# Side chains at a nanobody interface with a Porphyromonas protein

The target is a structural protein from Porphyromonas, possibly a single domain of it.

Target sequence: MSTPRGIRNNNPGNLRVSHANNWRGKLTGSAKKDKAFEEFETLHYGYRALLILLRTYITRYNLRTLRQVLTRYAPPNENNTESYITSAYKLSGIPLGQYLNVNDKETLCKLAHAISHVENGVYVGTMNDVYTAWEMI

Starting nanobody sequence: EVQLVESGGGVVQPGGSLRLSCAASGSTYRFYVMAWYRQAPGKQRELVALIIGRDVTSSADSVKGRFTISRVNAKDTVYLQMNSLRPEDTALYYCYMEARSDGREYGYWGQGTLVTVSS

A model of the two together, with the target as the first chain:
């Protein structure tokens, strides 16, 4: 109850269940308890999924700025998207005008870690956990 | 059951214009992502343009400056204005929309509308 959902689920980005994705390391069947959000075997699998999603936004959707990526990630129908973008900018240090590069490990890992804080109220894991997950892609 | 119906396709000369539209029916969802994809014969389906929420958009580099995506805020309707059309824009154009229901995400595809650009 007091533990944030994303921490309980090893899902630092609070990725939702989707028929479009079959994430490596996700819980299924009787092991899965959260009907709306993904649950992962380990934190590293959860960050791997988040990082792949961010890279997909860039490559498949051609979303290139922090605003574009985060508006897709946290759309205004269910979120205060402007507050989300402001928080992620402050937490990650990524300039608002910077174009995101799909191969930029440092920037994308910083963004993923910032997203974990916005989603959970605290950073989930360390930057080393996020770097480890990047290498699992 | 959710259905997406595209319209506005046809045959047009190079340099011409077309406006595609897509309407969703059979849904109580609010769609927050709407997009157009296209598939030419023998090629992979590719993103053309998308709109998120009211006015955040993106488009493929090959169509920037020529195609504009838009939506009607009060309706589940998305448009693609296609200007300065080229033969390489010939393809079957598909509407795609995403919504959330019961905390889950759902994506829906239309059947497609054919655009042919030929002299």
């Amino acid at each position: 109850m007091s533990t944030p959902r994303g921490i309980r689920n090893n899902n630092p980005g609070n990725l939702r269940v989707s028929h479009a994705n079959n994430w490596r390391g996700k819980l299924t069947g009787s092991a899965k308890k959260d009907k709306a959000f993904e649950e992962f075997e380990t934190l590293h699998y959860g960050y791997r999924a988040l990082l792949i999603l961010l890279r997909t936004y860039i490559t498949r959707y051609n979303l290139r700025t922090l605003r574009q990526v985060l508006t897709r990630y946290a759309p205004p129908n269910e979120n205060n998207t402007e507050s989300y973008i402001t928080s992620a900018y402050k937490l990650s240090g990524i300039p608002l005008g910077q174009y995101l590069n799909v191969n930029d490990k440092e920037t994308l890992c910083k963004l993923a870690h910032a997203i974990s804080h916005v989603e959970n109220g605290v950073y989930v894991g360390t930057m080393n956990d996020v770097y480890t997950a990047w290498e699992m892609i | 059951e959710v259905q997406l119906v595209e319209s506005g396709g046809g045959v047009v000369q190079p340099g011409g214009s077309l406006r595609l539209s897509c309407a969703a029916s059979g849904s109580t969802y609010r769609f927050y992502v709407m997009a157009w994809y296209r598939q030419a014969p023998g090629k992979q389906r590719e993103l053309v343009a998308l709109i998120i929420g009211r006015d955040v958009t993106s488009s493929a580099d090959s169509v920037k400056g020529r195609f504009t995506i838009s939506r009607v805020n009060a309706k589940d309707t998305v448009y693609l204005q296609m200007n300065s059309l080229r033969p390489e824009d010939t393809a079957l154009y598909y509407c795609y929309m995403e919504a959330r229901s019961d905390g889950r995400e759902y994506g829906y595809w239309g059947q497609g509308t054919l655009v042919t650009v030929s002299s």

The target site combines helical residues (Tyr61, Gln68, Thr71, Arg72) with loop residues (Arg16, Asn62, Arg64, Pro75). Numbering runs sequentially along each chain, without an antibody scheme. Every structure here is a model, and every outcome is predicted from a modeled interface, not measured.

Substitutions are always in the nanobody. Each variant is compared with the baseline, the best design so far.

## Leu50 to Ile, Ser59 to Gly

With these CDR2 substitutions, predicted binding is stronger. Ile50 still rests on target Tyr61, and Gly59 keeps the backbone hydrogen bond to target Asn62. Elsewhere, binder Ile52 reaches Leu63 and binder Glu105 pairs with Arg72, while binder Ser58 loses its bond to the Tyr61 backbone. The two effects cannot be separated, and both substitutions enter the baseline.

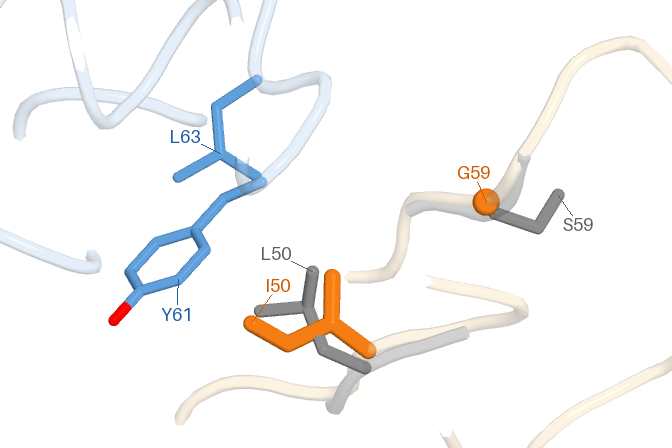
Leu50 to Ile and Ser59 to Gly near target Tyr61 and Leu63, with old side chains gray, new ones orange and target residues blue. Only one of the repeated predictions is pictured each time, with dashes for its possible hydrogen bonds; the text follows the consensus of the predictions, so the two can differ.

## Gly59 to Leu

Predicted affinity is essentially unchanged. Leucine makes the same backbone bond to target Asn62, suggesting that the side chain matters little here. Gly59 stays.

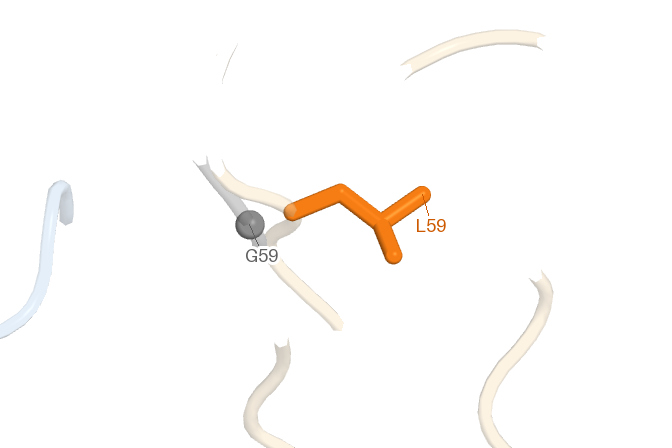
Gly59 to Leu, with no target residue near enough to draw.

## Arg30 to Leu, Val56 to Arg, Gly103 to Leu

This variant is a much poorer predicted binder, with no reliable pose. In the baseline, Val56 lies against target Gln68 and Thr71, Gly103 bonds through its backbone to target Arg16, and Arg30 is peripheral. Added bulk at 56 or 103 could be responsible.

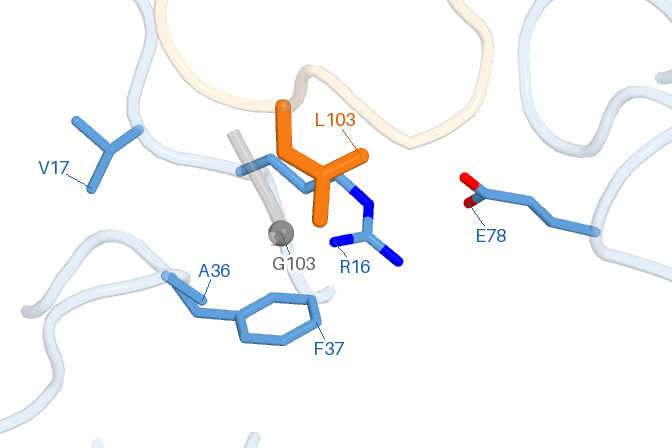
Gly103 to Leu, overlaid on the baseline pose, near target Arg16, Val17 and Glu78.

## Glu105 to Leu

This CDR3 substitution is expected to reduce affinity. Leucine keeps the backbone bond to target Val17 and touches Ser18, but gives up packing on Arg16 and the salt bridge to Arg72. An acid probably suits these basic neighbors better.

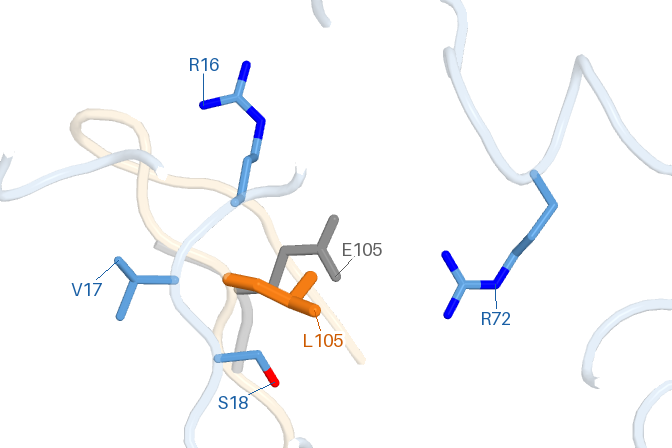
Glu105 to Leu beside target Arg16, Val17, Ser18 and Arg72.

## Ile50 to Pro, Val56 to Gln, Asp102 to Glu

Predicted binding is far weaker, and the model finds no dependable placement. Ile50 had packed on target Tyr61 and Val56 on Gln68 and Thr71, while Asp102 only grazed Ala36. Proline may distort the strand, though no substitution is isolated.

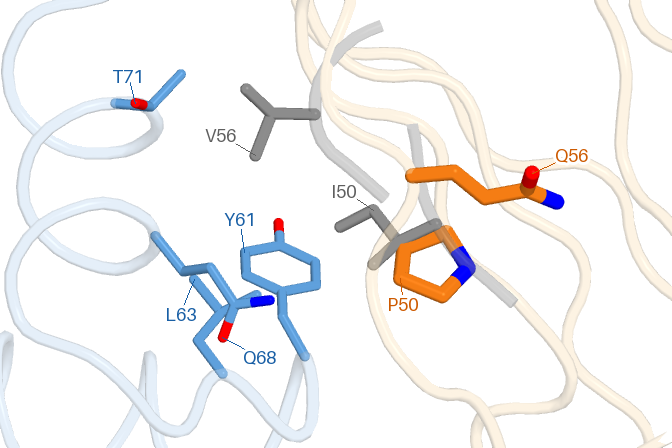
Ile50 to Pro and Val56 to Gln near target Tyr61, Leu63, Gln68 and Thr71.

## Arg100 to Ser

The variant is a poorer predicted binder. Arg100 packs against target Arg16, Pro75 and Glu78 and forms a salt bridge with Glu78, despite the nearby positive charges of Arg16 and Arg72. In this background serine makes no lasting contact, so the loss apparently goes uncompensated.

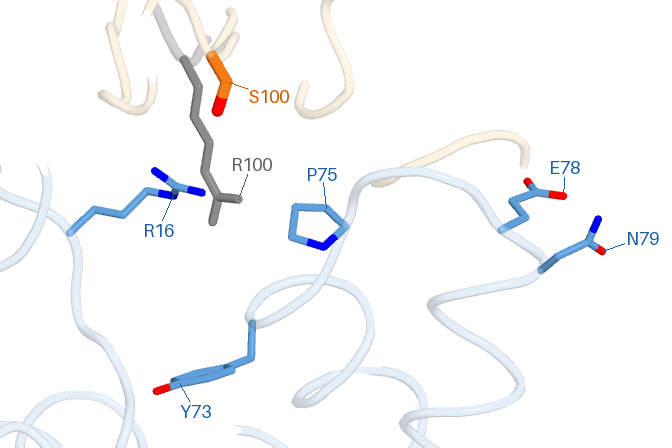
Arg100 to Ser near target Arg16, Pro75 and Glu78.

## Arg100 to Glu

Predicted affinity is lower. An acid might suit the target's arginines, but it replaces the salt bridge to target Glu78 with a likely repulsion. A new contact between binder Tyr106 and target His19 does not make up the difference.

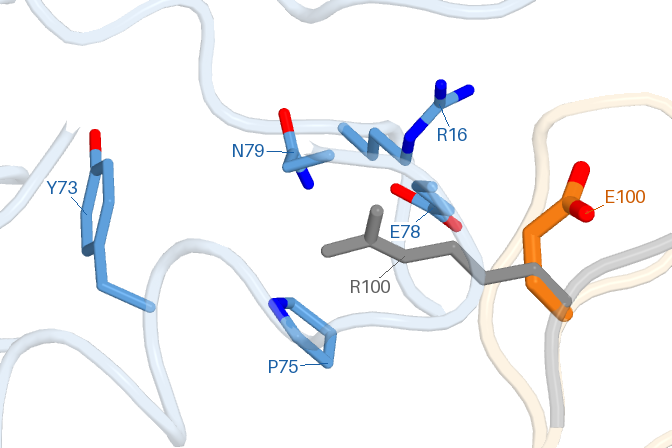
Arg100 to Glu near target Arg16, Pro75 and Glu78.

## Ser58 to Thr, Glu105 to Val

Together these are expected to reduce affinity sharply, and the pose becomes uncertain. Ser58 had bonded to the backbone of target Asn62. Valine, like leucine earlier, cannot form Glu105's salt bridge to target Arg72, but threonine's extra methyl may also contribute.

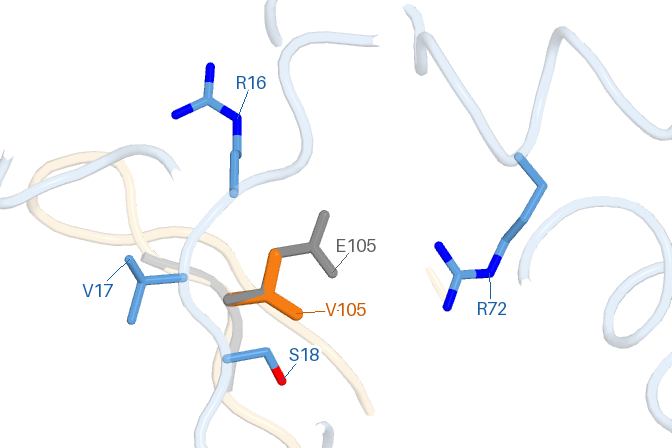
Glu105 to Val beside target Arg16, Val17, Ser18 and Arg72.

## Ile52 to Val, Gly59 to Ser, Arg100 to Ser

This combination is a better predicted binder and becomes the baseline. Val52 retains the packing on target Leu63, Thr71 and Arg72, Ser59 keeps the backbone bond to Asn62, and Ser100 now hydrogen-bonds to Glu78. Binder Tyr32 trades Asn77 for Arg72, and binder Ser58 adds a bond to Asn62. Since Ser100 alone lowered predicted affinity, its effect may depend on the accompanying substitutions.

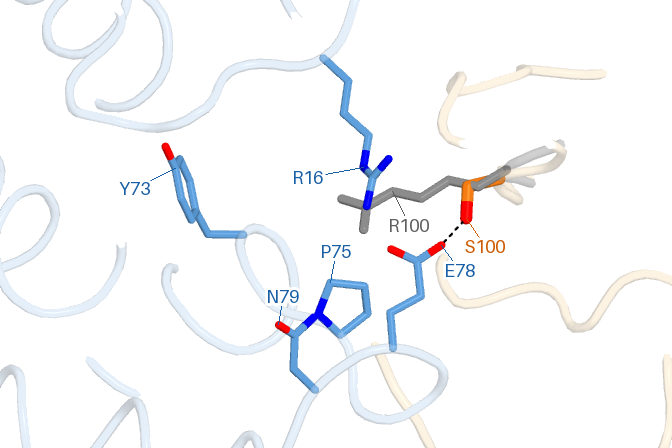
Arg100 to Ser, one of this variant's substitutions, near target Arg16, Pro75 and Glu78.

## Ile50 to Leu, Ser100 to Met

Predicted affinity is much lower. Leu50 still meets target Tyr61, and Met100 replaces the hydrogen bond to Glu78 with packing on Arg16 and Glu78. Binder Gly103 and Glu105 lose their contacts with Arg16, and Ser58 loses its new bond to Asn62. Methionine may displace CDR3, but Leu50 could share the blame.

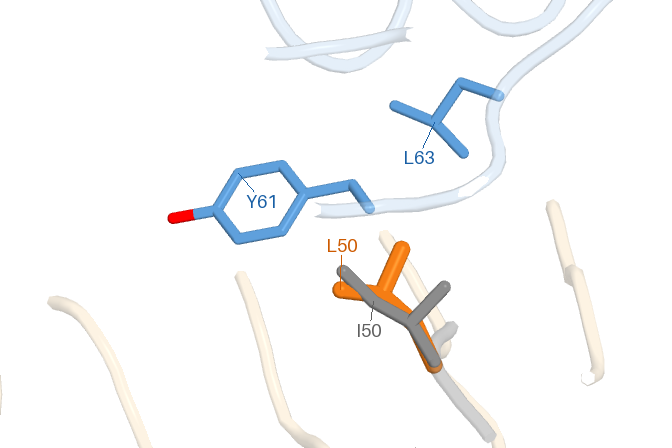
Ile50 to Leu beside target Tyr61 and Leu63.

## Arg30 to Gln, Gly53 to Leu

Predicted binding is much weaker, with no trustworthy pose. Arg30 only brushed target Asn77, and Gly53 did the same at Thr71 and Pro76, so lost contacts explain little. Leucine may need more room than the glycine position offers.

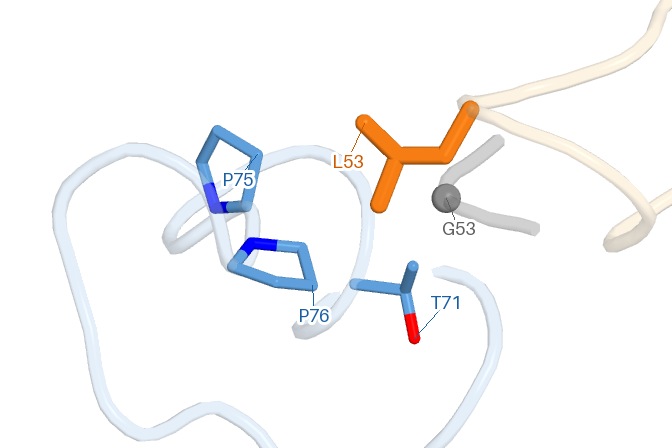
Gly53 to Leu near target Thr71, Pro75 and Pro76.

## Val33 to Tyr, Val56 to Leu, Tyr96 to Met

The result is a far poorer predicted binder that the model cannot place reliably. Val33 had packed on target Arg72 and Val56 on Gln68 and Thr71, while Tyr96 hardly reached Tyr61. Enlarging both valines could crowd the interface, although the effect of Met96 is unknown.

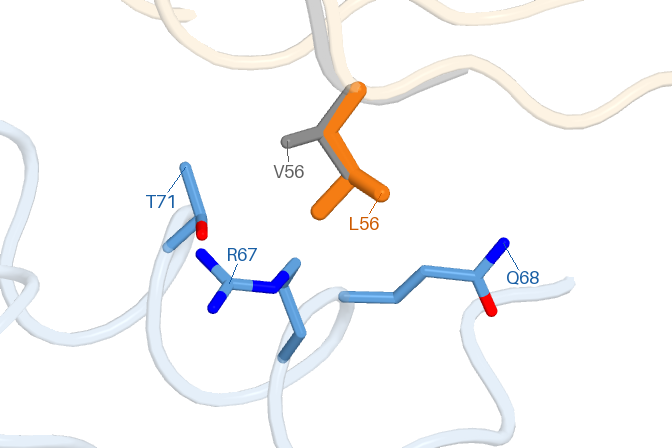
Val56 to Leu, overlaid on the baseline pose, near target Arg67, Gln68 and Thr71.

## Tyr96 to Trp

This substitution is expected to enhance affinity, and it is carried forward. The larger ring packs on target Tyr61, which tyrosine only skimmed. The pose also shifts: binder Tyr32 gains contacts with Thr71 and Pro76, Ser100 trades its Glu78 bond for a backbone bond to Arg72, and Gly103 and Arg104 release Arg16 and Val17. The benefit may reflect both aromatic packing and repositioning.

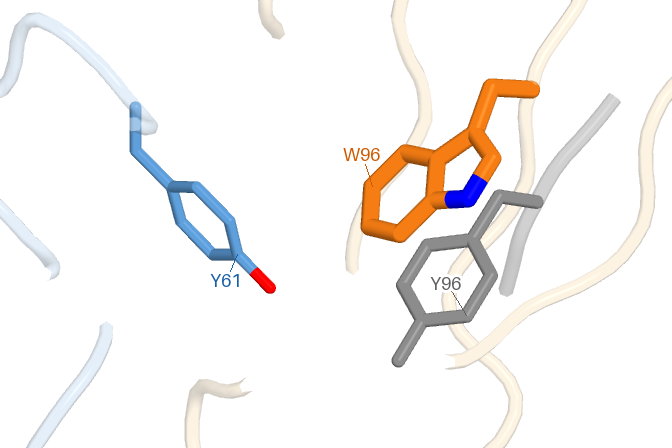
Tyr96 to Trp beside target Tyr61.

## Tyr32 to His, Glu98 to Trp, Gly103 to Val

Predicted affinity falls steeply, and no convincing pose remains. Tyr32 had lain against target Thr71, Pro75 and Pro76, while Gly103 sat loosely near Tyr61 and Arg72. Glu98 had hydrogen-bonded to Tyr61 and paired with Arg72. Tryptophan cannot supply that charge, one plausible cause among several.

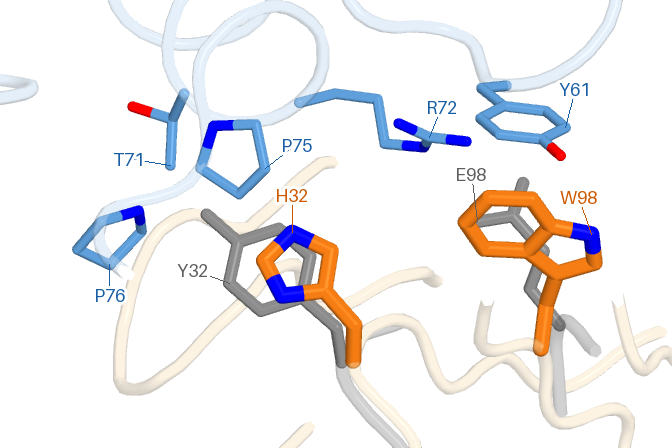
Tyr32 to His and Glu98 to Trp, overlaid on the baseline pose, near target Tyr61, Thr71, Arg72 and Pro75.

## Ser59 to Lys, Glu98 to Lys

Predicted binding is again far weaker, and the placement is unreliable. Position 59, which bonds to target Asn62 through its backbone, has accepted quite different side chains. Suspicion therefore falls mainly on Lys98, which puts a positive charge where an acid paired with target Arg72.

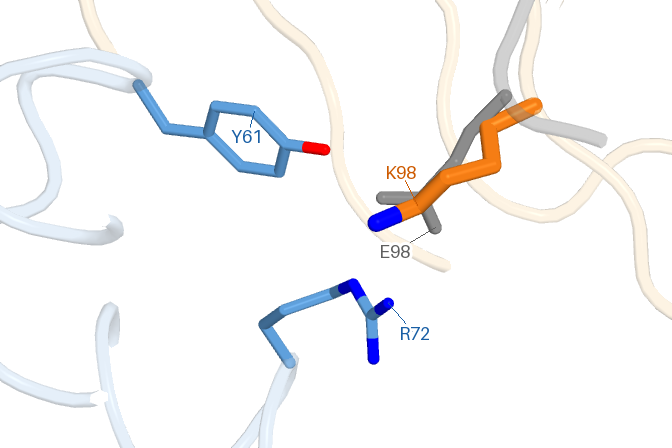
Glu98 to Lys, overlaid on the baseline pose, beside target Tyr61 and Arg72.

## Val33 to Ala

Predicted affinity is higher, and Ala33 joins the baseline. In the shifted pose, both valine and alanine only graze target Arg72. Binder Tyr32 loses its Thr71 hydrogen bond and Pro76 packing, and binder Arg104 loses a bond to Asn21, so the contacts do not explain the gain.

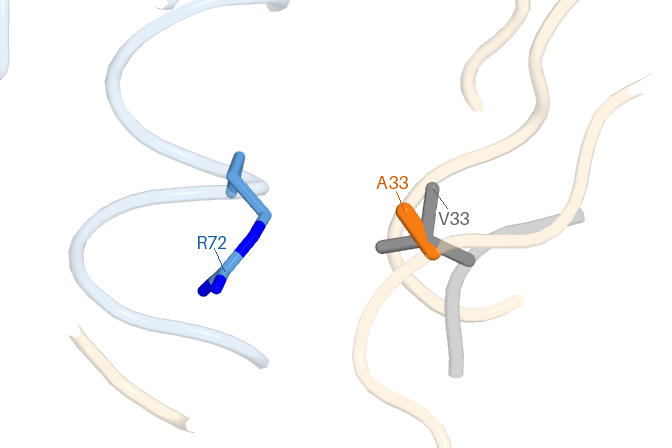
Val33 to Ala beside target Arg72.

## Arg30 to Lys, Val52 to Thr, Ser101 to Phe

These substitutions are expected to reduce affinity greatly, and they leave the pose unresolved. Arg30 was marginal, but Val52 packed on target Leu63, Thr71 and Arg72, and the Ser101 backbone bonded to Arg72. Polarity at 52 or bulk at 101 could be the cause.

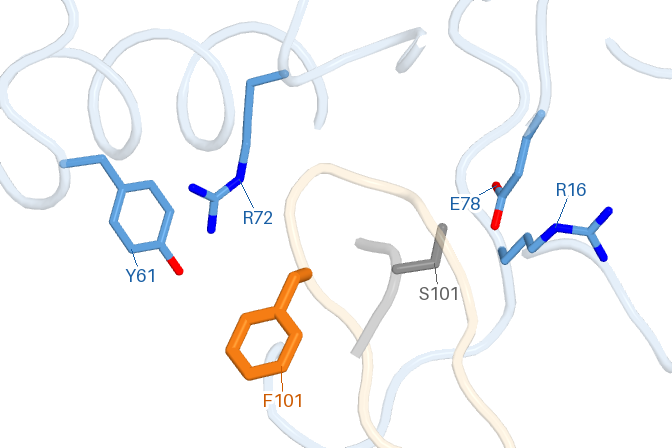
Ser101 to Phe near target Arg16, Tyr61, Arg72 and Glu78.

## The resulting design

The best design carries Val33 to Ala, Leu50 to Ile, Ile52 to Val, Tyr96 to Trp and Arg100 to Ser. It is a far better predicted binder than the start, with a confidently modeled interface.

Final sequence: EVQLVESGGGVVQPGGSLRLSCAASGSTYRFYAMAWYRQAPGKQRELVAIIVGRDVTSSADSVKGRFTISRVNAKDTVYLQMNSLRPEDTALYYCWMEASSDGREYGYWGQGTLVTVSS

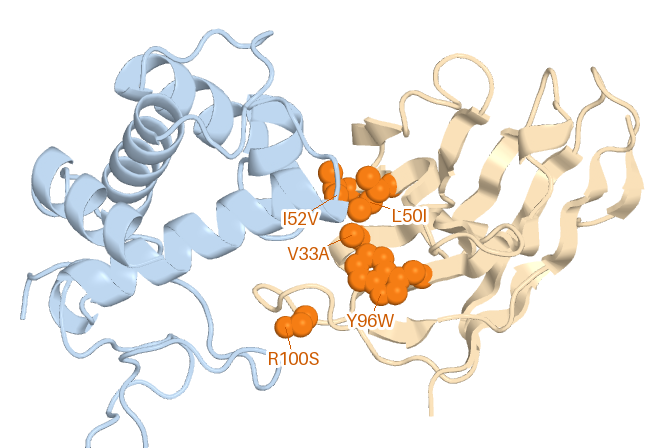
The final complex, with the target pale blue, the binder pale orange and side chains that differ from the start as orange spheres.

## What the predictions favor

Target Tyr61 and Arg72 are central. The predictions favor surrounding Tyr61 with the binder's hydrophobic Leu47, Ile50 and Trp96, while Glu98 bridges Tyr61 and Arg72 and Tyr32 packs on Arg72. Acids suit this basic surface: in the final model, binder Asp61 pairs with target Arg64, and binder Glu105 with Arg60.

In CDR2, compact valines at 52 and 56 cover the target's Leu63, Gln68 and Thr71, while Ser58 and the backbone at 59 bond to Asn62. Alanine is favored over valine at 33, and serine works at 100 in the later background.

Avoid removing the acids at 98 and 105, or placing one at 100 beside target Glu78. Larger side chains at 33, 53, 56, 101 and 103 also warrant caution, though they appeared only alongside other substitutions.